The target, a DUF4242 domain-containing protein from Pseudomonadota, poses a problem of mixed chemistry. Its binding site centers on a helix where greasy residues (L18, A22, V23) sit among charged and polar ones (E19, E26, R27, N30). Around that helix lie several arginines: R34 and R38 on one side, and R95 and R96 in a loop that also holds S97. A binder must therefore bury oily side chains against a narrow strip while satisfying acids and arginines only a residue or two away.

Target sequence: MTIFSVRRRRAWVEPSQLEATAVKSERIANGQMRGRLRWIRSYILQEADGSLGSICIYEAHSAEVIAQHARLVGMPADEITPIRNTVIVQDDPIRRSRPETDAWSTRNPNRQERTEP

The starting binder was a nanobody, a single antibody domain that reaches its target mainly through three loops, CDR1, CDR2 and CDR3.

Starting binder sequence: EVQLVESGGGLVQAGESLRLSCAASGSTSGILSMGWYRQPPGKQREGVAAIESDGILSYAESVKGRFAISKANAKNTVYLQMNSLRPEDTAVYYCKVLRRLQNYWGQGTQVTVSS

Numbering runs sequentially along each chain. In the starting model, binder L32 (CDR1) and L101 (CDR3) covered the greasy strip. Binder E52 (CDR2) paired with target R27, binder K96 (CDR3) with target E26, and binder E46 (framework) with target R34. Binder Y37 hydrogen-bonded to target E26 and N30.

Every structure and every change in binding described here was computed by a model; nothing was tested at the bench.

## Variant 1: D54S

The predicted affinity conferred by D54S exceeded that of the starting design, so the mutation was carried forward. Residue 54 sits in CDR2 of the binder. Neither the original aspartate nor the new serine held a lasting contact with the target, although the modelled pose shifted. The swap replaced a charged side chain with a small, neutral, polar one. Since no contact at this position changed, the contacts do not explain the gain.

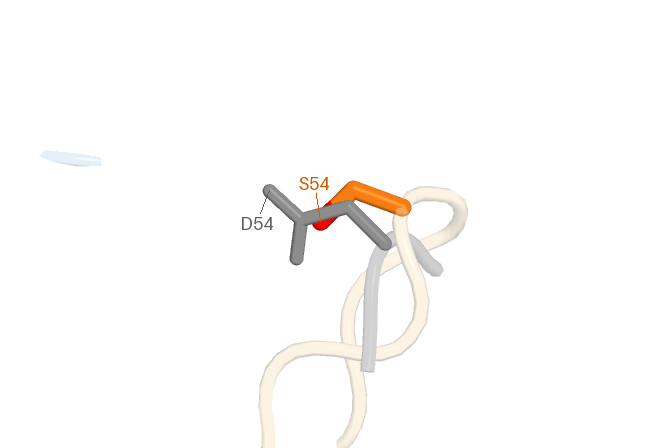
Close-up of D54S, with the old side chain in gray and the new one in orange; no target residue (these are drawn in blue) lies close enough to be shown. Dashes in these pictures mark polar contacts in a single prediction; the text counts only contacts that most of the models share.

## Variant 2: L101Y

Our calculations indicated that L101Y strongly disfavored complex formation with the target, and the best design so far stayed as it was. L101 lies in CDR3, where its oily side chain covered target L18 and E19. With tyrosine there, the model did not settle on a pose that could be trusted, so the new contacts cannot be read. Tyrosine is larger than leucine and carries a polar hydroxyl, and one or both features may suit this greasy spot poorly.

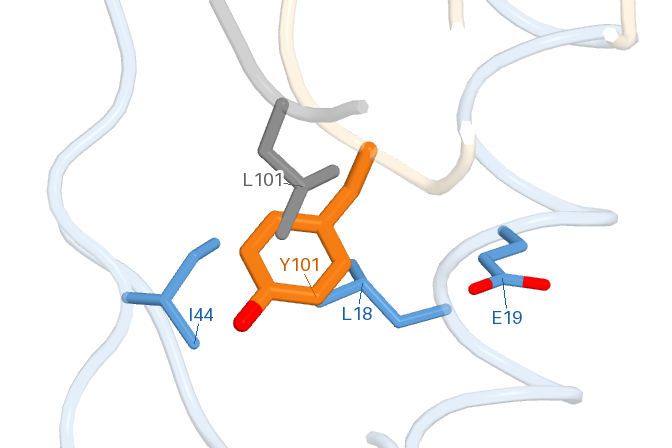
Close-up of L101Y beside target residues L18, E19 and I44.

## Variant 3: E52Q

Modeling suggested that, upon E52Q, the binder lost much of its affinity for the target; the mutation was dropped. E52, in CDR2, had packed against target V23 and R27 and formed a salt bridge with R27. Glutamine is nearly the same size as glutamate but has no charge, so it cannot form that salt bridge. No reliable pose emerged for the variant. The likeliest reason for the loss is the missing negative charge opposite R27.

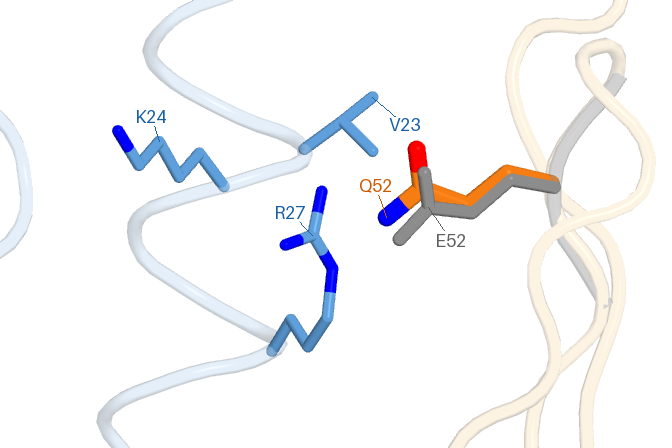
Close-up of E52Q, laid onto the earlier design's pose, with target residues V23, K24 and R27.

## Variant 4: Q102D

The predicted affinity conferred by Q102D exceeded that of the best design so far, and the mutation was kept alongside D54S. Q102, in CDR3, had made only slight contact with target R95. The new aspartate made no steady contact at all, and the pose shifted. Elsewhere, binder E46 no longer packed against target R34, nor binder S58 against target R27. An added negative charge could in principle suit a surface rich in arginine, but the contacts show no such pairing, and the gain remains unexplained.

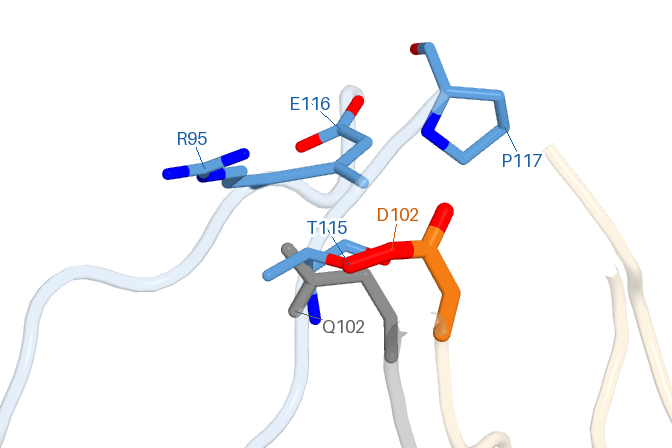
Close-up of Q102D with target residues R95, T115, E116 and P117.

## Variant 5: S53K

Our calculations indicated that S53K strongly disfavored complex formation with the target, so serine stayed. S53 belongs to CDR2 and had no lasting contact with the target. Lysine is long and positively charged, and with it the model gave no dependable pose. One possible reason is that another positive charge is unwelcome near a target surface that already carries many arginines. With no contact to compare before or after, that is only a tentative reading.

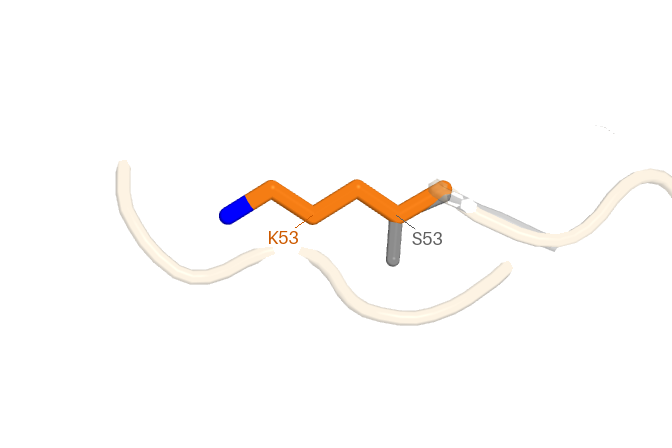
Close-up of S53K, laid onto the earlier design's pose; no target residue lies close enough to be shown.

## Variant 6: N103S

Modeling suggested that, upon N103S, the binder gained affinity for the target, and the mutation joined D54S and Q102D in the best design so far. Residue 103 sits in CDR3. Asparagine had no steady contact with the target, and neither did serine, though the pose shifted again. Serine is smaller than asparagine and still polar. Nothing in the listed contacts accounts for the improvement.

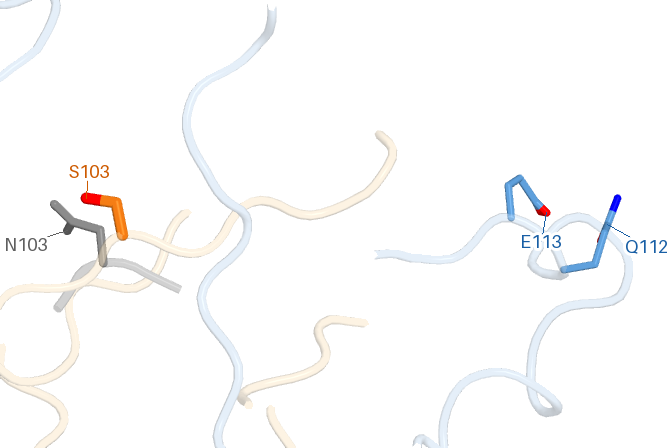
Close-up of N103S with target residues Q112 and E113.

## Variant 7: L98M

The predicted affinity conferred by L98M about equaled that of the best design so far, so it was not carried forward. L98, in CDR3, had only grazed target A22 and V23. Methionine packed more firmly against both, and the pose shifted. Leucine and methionine are both hydrophobic and similar in bulk, which may be why the exchange was tolerated. The fuller contact brought no predicted benefit.

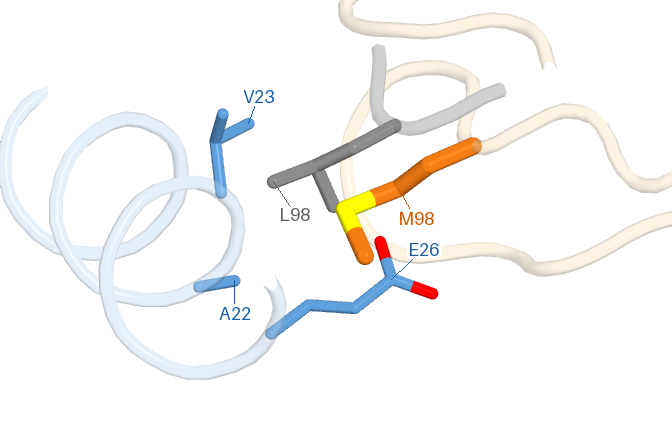
Close-up of L98M with target residues A22, V23 and E26.

## Variant 8: R100W

Our calculations indicated that R100W strongly disfavored complex formation with the target; arginine was retained. R100, in CDR3, had lightly touched target E19. Tryptophan replaces its positive charge with a bulky, neutral aromatic ring, and the model could not place the variant with confidence. A positive charge is a natural neighbor for the acidic E19, so its removal may have hurt, as may the added bulk. This variant cannot separate the two.

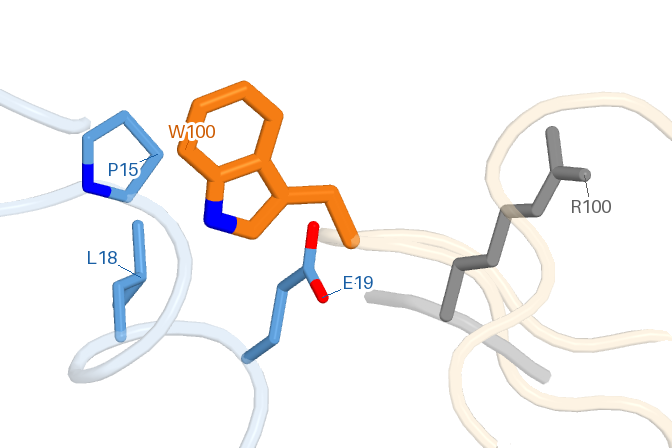
Close-up of R100W with target residues P15, L18 and E19.

## Variant 9: S58Y

Modeling suggested that, upon S58Y, the binder lost much of its affinity for the target, and the mutation was rejected. S58, in CDR2, had made marginal contact with target R27. Tyrosine did more: it packed against R27 and N30 and hydrogen-bonded to N30. The pose also shifted. These added contacts do not explain the loss. Perhaps the much larger side chain disturbed the fit, but the lesson is plain either way: more contacts at one residue need not mean a better predicted complex.

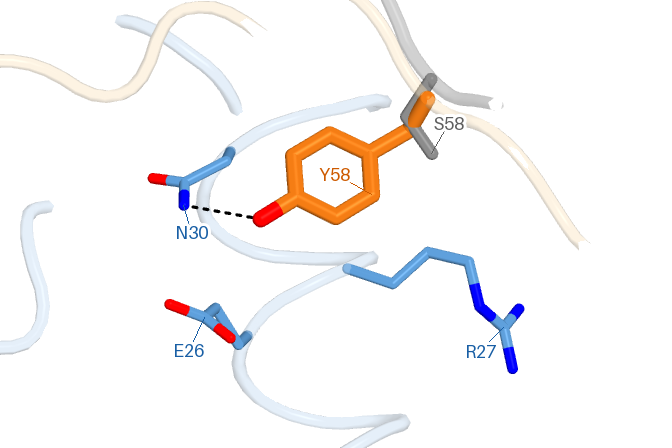
Close-up of S58Y with target residues E26, R27 and N30.

## Variant 10: L101Y

The predicted affinity conferred by L101Y fell far below that of the best design so far, and leucine stayed. This is the same mutation as in variant 2, now in a binder that also carried Q102D and N103S. This time the pose could be read. L101 had packed against target L18 and E19; Y101 kept L18, lost E19, reached I44 and formed a hydrogen bond from its backbone to R95. Binder S33 gained a hydrogen bond to target E26, and binder L98 packed against target A22. Less favorably, binder R38 came close to target R34, placing two positive charges near each other. That repulsion, or tyrosine's greater size, may have outweighed the gains.

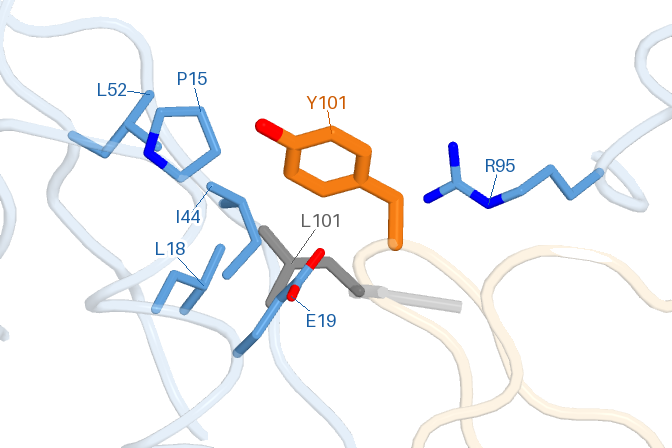
Close-up of L101Y with target residues P15, L18, E19, I44, L52 and R95.

## Variant 11: L32D

Our calculations indicated that L32D strongly disfavored complex formation with the target, so the mutation was not kept. L32, in CDR1, had packed against target E19 and V23. Aspartate is smaller, polar and negatively charged, and its pose was too uncertain to interpret. The chemistry offers a simple reason: an acid is a poor partner for the greasy V23 and would be expected to repel the acidic E19.

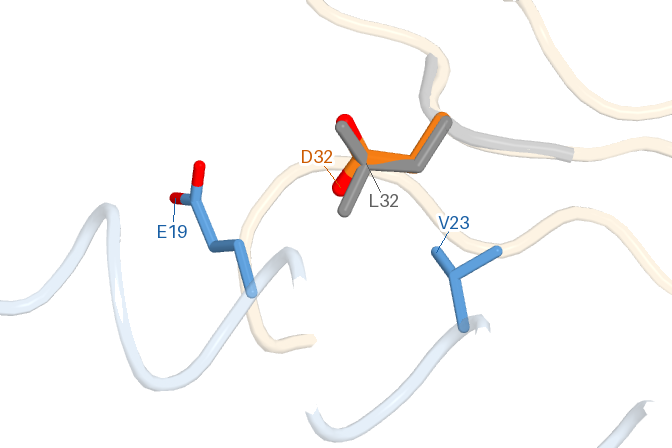
Close-up of L32D, laid onto the earlier design's pose, with target residues E19 and V23.

## Variant 12: L101W

Modeling suggested that, upon L101W, the binder lost much of its affinity for the target; leucine again remained. Where L101 had covered target L18 and E19, tryptophan packed against P15, L18, I44 and W104 of the target, and the pose shifted. Binder E1 gained a salt bridge with target R96, binder S33 a hydrogen bond to target E26, and binder L98 packing on target A22. The contact list thus grew while the prediction worsened. As with tyrosine, the side chain may simply be too large here, forcing a less favorable arrangement.

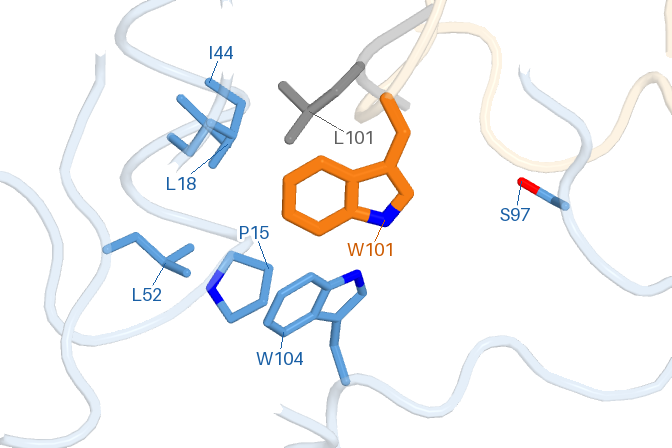
Close-up of L101W, with the old binder laid onto the new pose, and target residues P15, L18, I44, L52, S97 and W104.

## Variant 13: R100K

The predicted affinity conferred by R100K about equaled that of the best design so far, and arginine was left in place. Lysine made the same light contact with target E19 that arginine had, although the pose shifted. Both side chains are long and positively charged. Set beside the large predicted loss with R100W, this result is consistent with position 100 favoring a positive charge near E19.

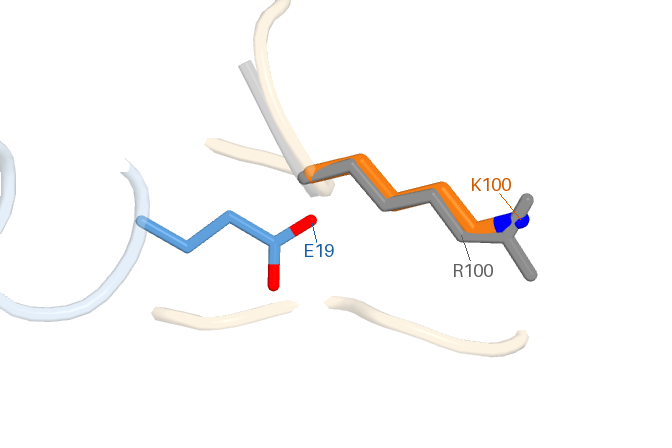
Close-up of R100K, with the old binder laid onto the new pose, and target residue E19.

## Variant 14: S58K

Our calculations indicated that S58K strongly disfavored complex formation with the target, and serine was retained. S58 had only brushed against target R27, and the lysine variant yielded no pose worth trusting. Lysine's positive charge would be expected to repel R27. Its size may matter too, since the uncharged but bulky tyrosine of variant 9 also fared far worse.

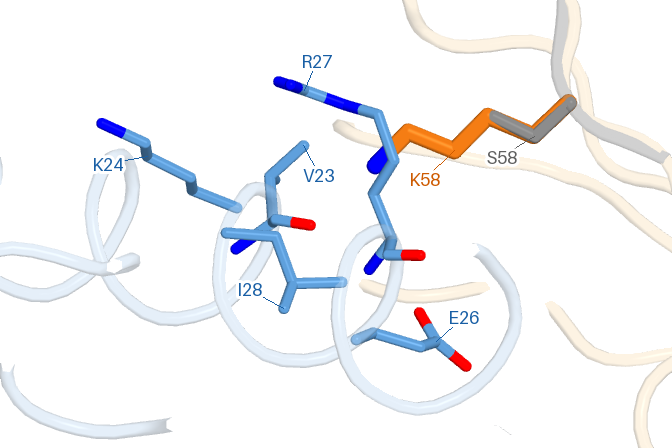
Close-up of S58K, laid onto the earlier design's pose, with target residues V23, K24, E26, R27 and I28.

## Variant 15: Y104G

Modeling suggested that, upon Y104G, the binder lost much of its affinity for the target, so the mutation was discarded. Binder Y104, in CDR3, had touched target R95 only slightly; glycine, with no side chain beyond a hydrogen, made no steady contact. The wider effect was more telling. Binder L101 no longer packed against target L18 and E19, even though binder L98 now packed on A22 and binder R100 formed a salt bridge with E19. Removing the large aromatic ring may have let the loop rearrange, at the cost of L101's placement.

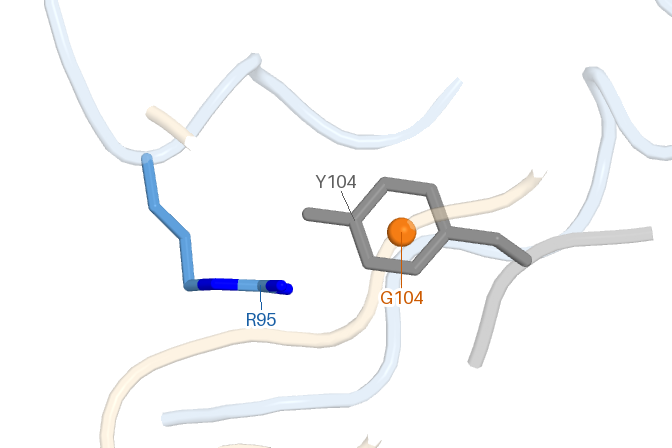
Close-up of Y104G with target residue R95.

## Variant 16: L98I

The predicted affinity conferred by L98I fell far below that of the best design so far, and leucine was kept. L98 had lightly touched target A22 and V23, but the isoleucine variant gave no pose firm enough to compare. Isoleucine matches leucine in size and greasiness, differing only in where its side chain branches. Hydrophobicity alone therefore cannot explain the loss, and side-chain shape is a possible but unproven cause.

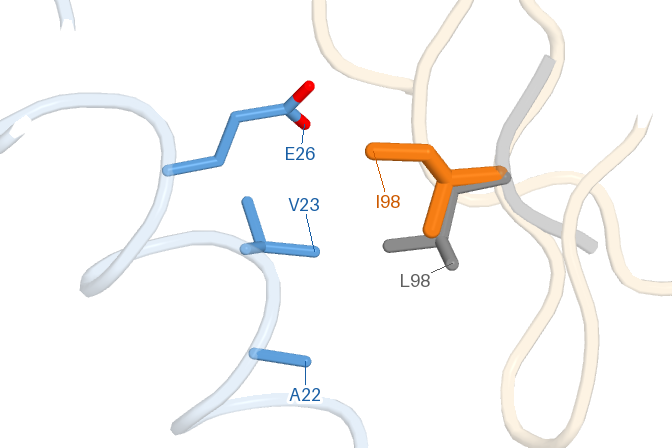
Close-up of L98I, laid onto the earlier design's pose, with target residues A22, V23 and E26.

## Variant 17: L32I

Our calculations indicated that L32I disfavored complex formation with the target, though less severely than L32D had, and it was not carried forward. Isoleucine packed against target E19 and V23 just as leucine had, and after a shift in pose binder S58 also packed on target R27. The contacts do not account for the loss. A subtle difference in shape is one possibility.

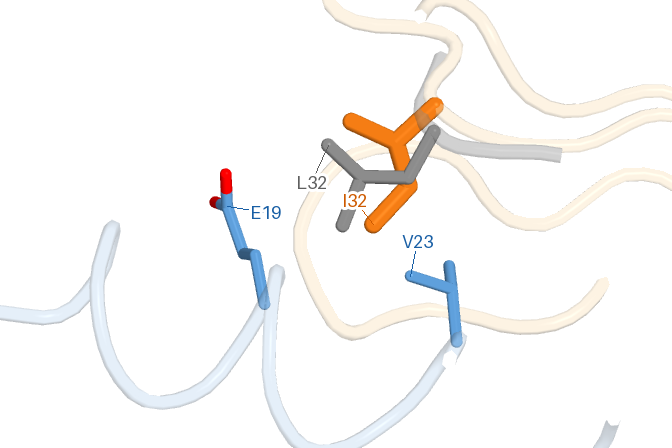
Close-up of L32I with target residues E19 and V23.

## Variant 18: L32F

Modeling suggested that, upon L32F, the binder lost much of its affinity for the target, and L32 stayed. Phenylalanine still packed against target E19 and V23, but the pose shifted. It is hydrophobic like leucine, yet larger and aromatic. Its extra bulk may fit this place poorly, although the unchanged partners do not show how.

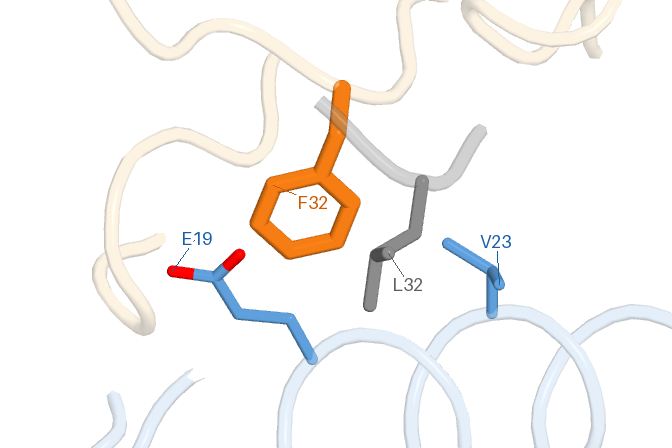
Close-up of L32F with target residues E19 and V23.

## Variant 19: S54D

The predicted affinity conferred by S54D trailed that of the best design so far, so serine remained. This mutation undid D54S in a binder that now also carried Q102D and N103S. Neither side chain at position 54 had a lasting contact with the target, but the pose shifted and binder E1 packed against target R96. That extra contact did not rescue the prediction. Serine was thus preferred over aspartate in both backgrounds, for reasons the contacts leave open.

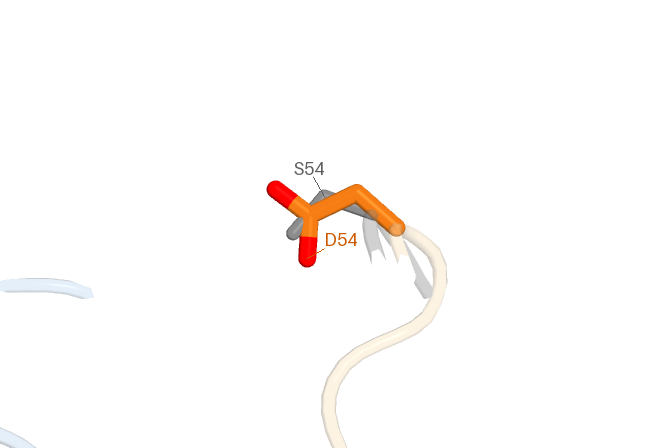
Close-up of S54D; no target residue lies close enough to be shown.

## The best design overall

The best design overall combined D54S, Q102D and N103S, and its predicted affinity was far higher than that of the starting binder. Its modelled interface was confident.

Final binder sequence: EVQLVESGGGLVQAGESLRLSCAASGSTSGILSMGWYRQPPGKQREGVAAIESSGILSYAESVKGRFAISKANAKNTVYLQMNSLRPEDTAVYYCKVLRRLDSYWGQGTQVTVSS

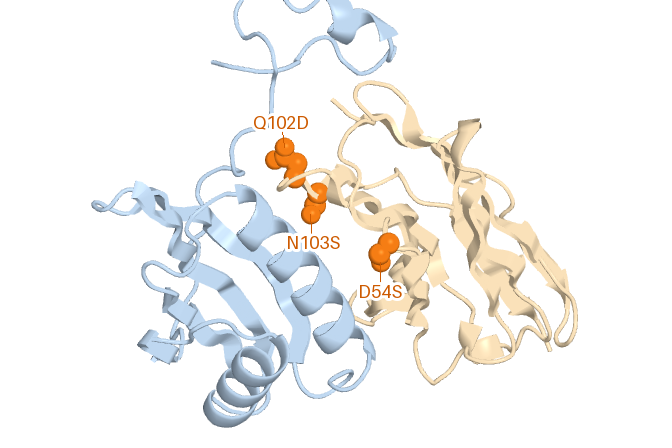
The whole final complex, with the target in pale blue, the binder in pale orange and the side chains that differ from the start shown as orange spheres.

## What this target wants from a binder

The predictions favored leucine at binder positions 32 and 101, where it covered target V23 and E19, and target L18 and E19, respectively. At 32, aspartate, isoleucine and phenylalanine all fared worse; at 101, tyrosine and tryptophan did. Medium-sized, oily side chains seem to suit this strip, while larger aromatics were disfavored. Position 98 accepted leucine or methionine but not isoleucine, so shape may matter as well as greasiness.

Charge mattered around that strip. The predictions favored glutamate at 52, opposite target R27, and a positive residue at 100, near target E19. At 58, small serine was preferred to tyrosine or lysine, and at 53 serine was preferred to lysine. Tyrosine at 104 was favored over glycine, perhaps because it helps hold L101 in place.

Other contacts in the final model were never probed by mutation: K96 with target E26, Y37 with E26 and N30, Q44 with R38, the backbone of G47 with R34, and E1 with S97. They look worth preserving, but their importance is untested even by computation.

The gains came from positions 54, 102 and 103, none of which held a steady contact with the target afterward. The predictions favored serine, aspartate and serine there, without revealing why. They also caution against bulky groups at 58 and 101, extra positive charge at 53 and 58, and judging a mutation by its number of contacts alone.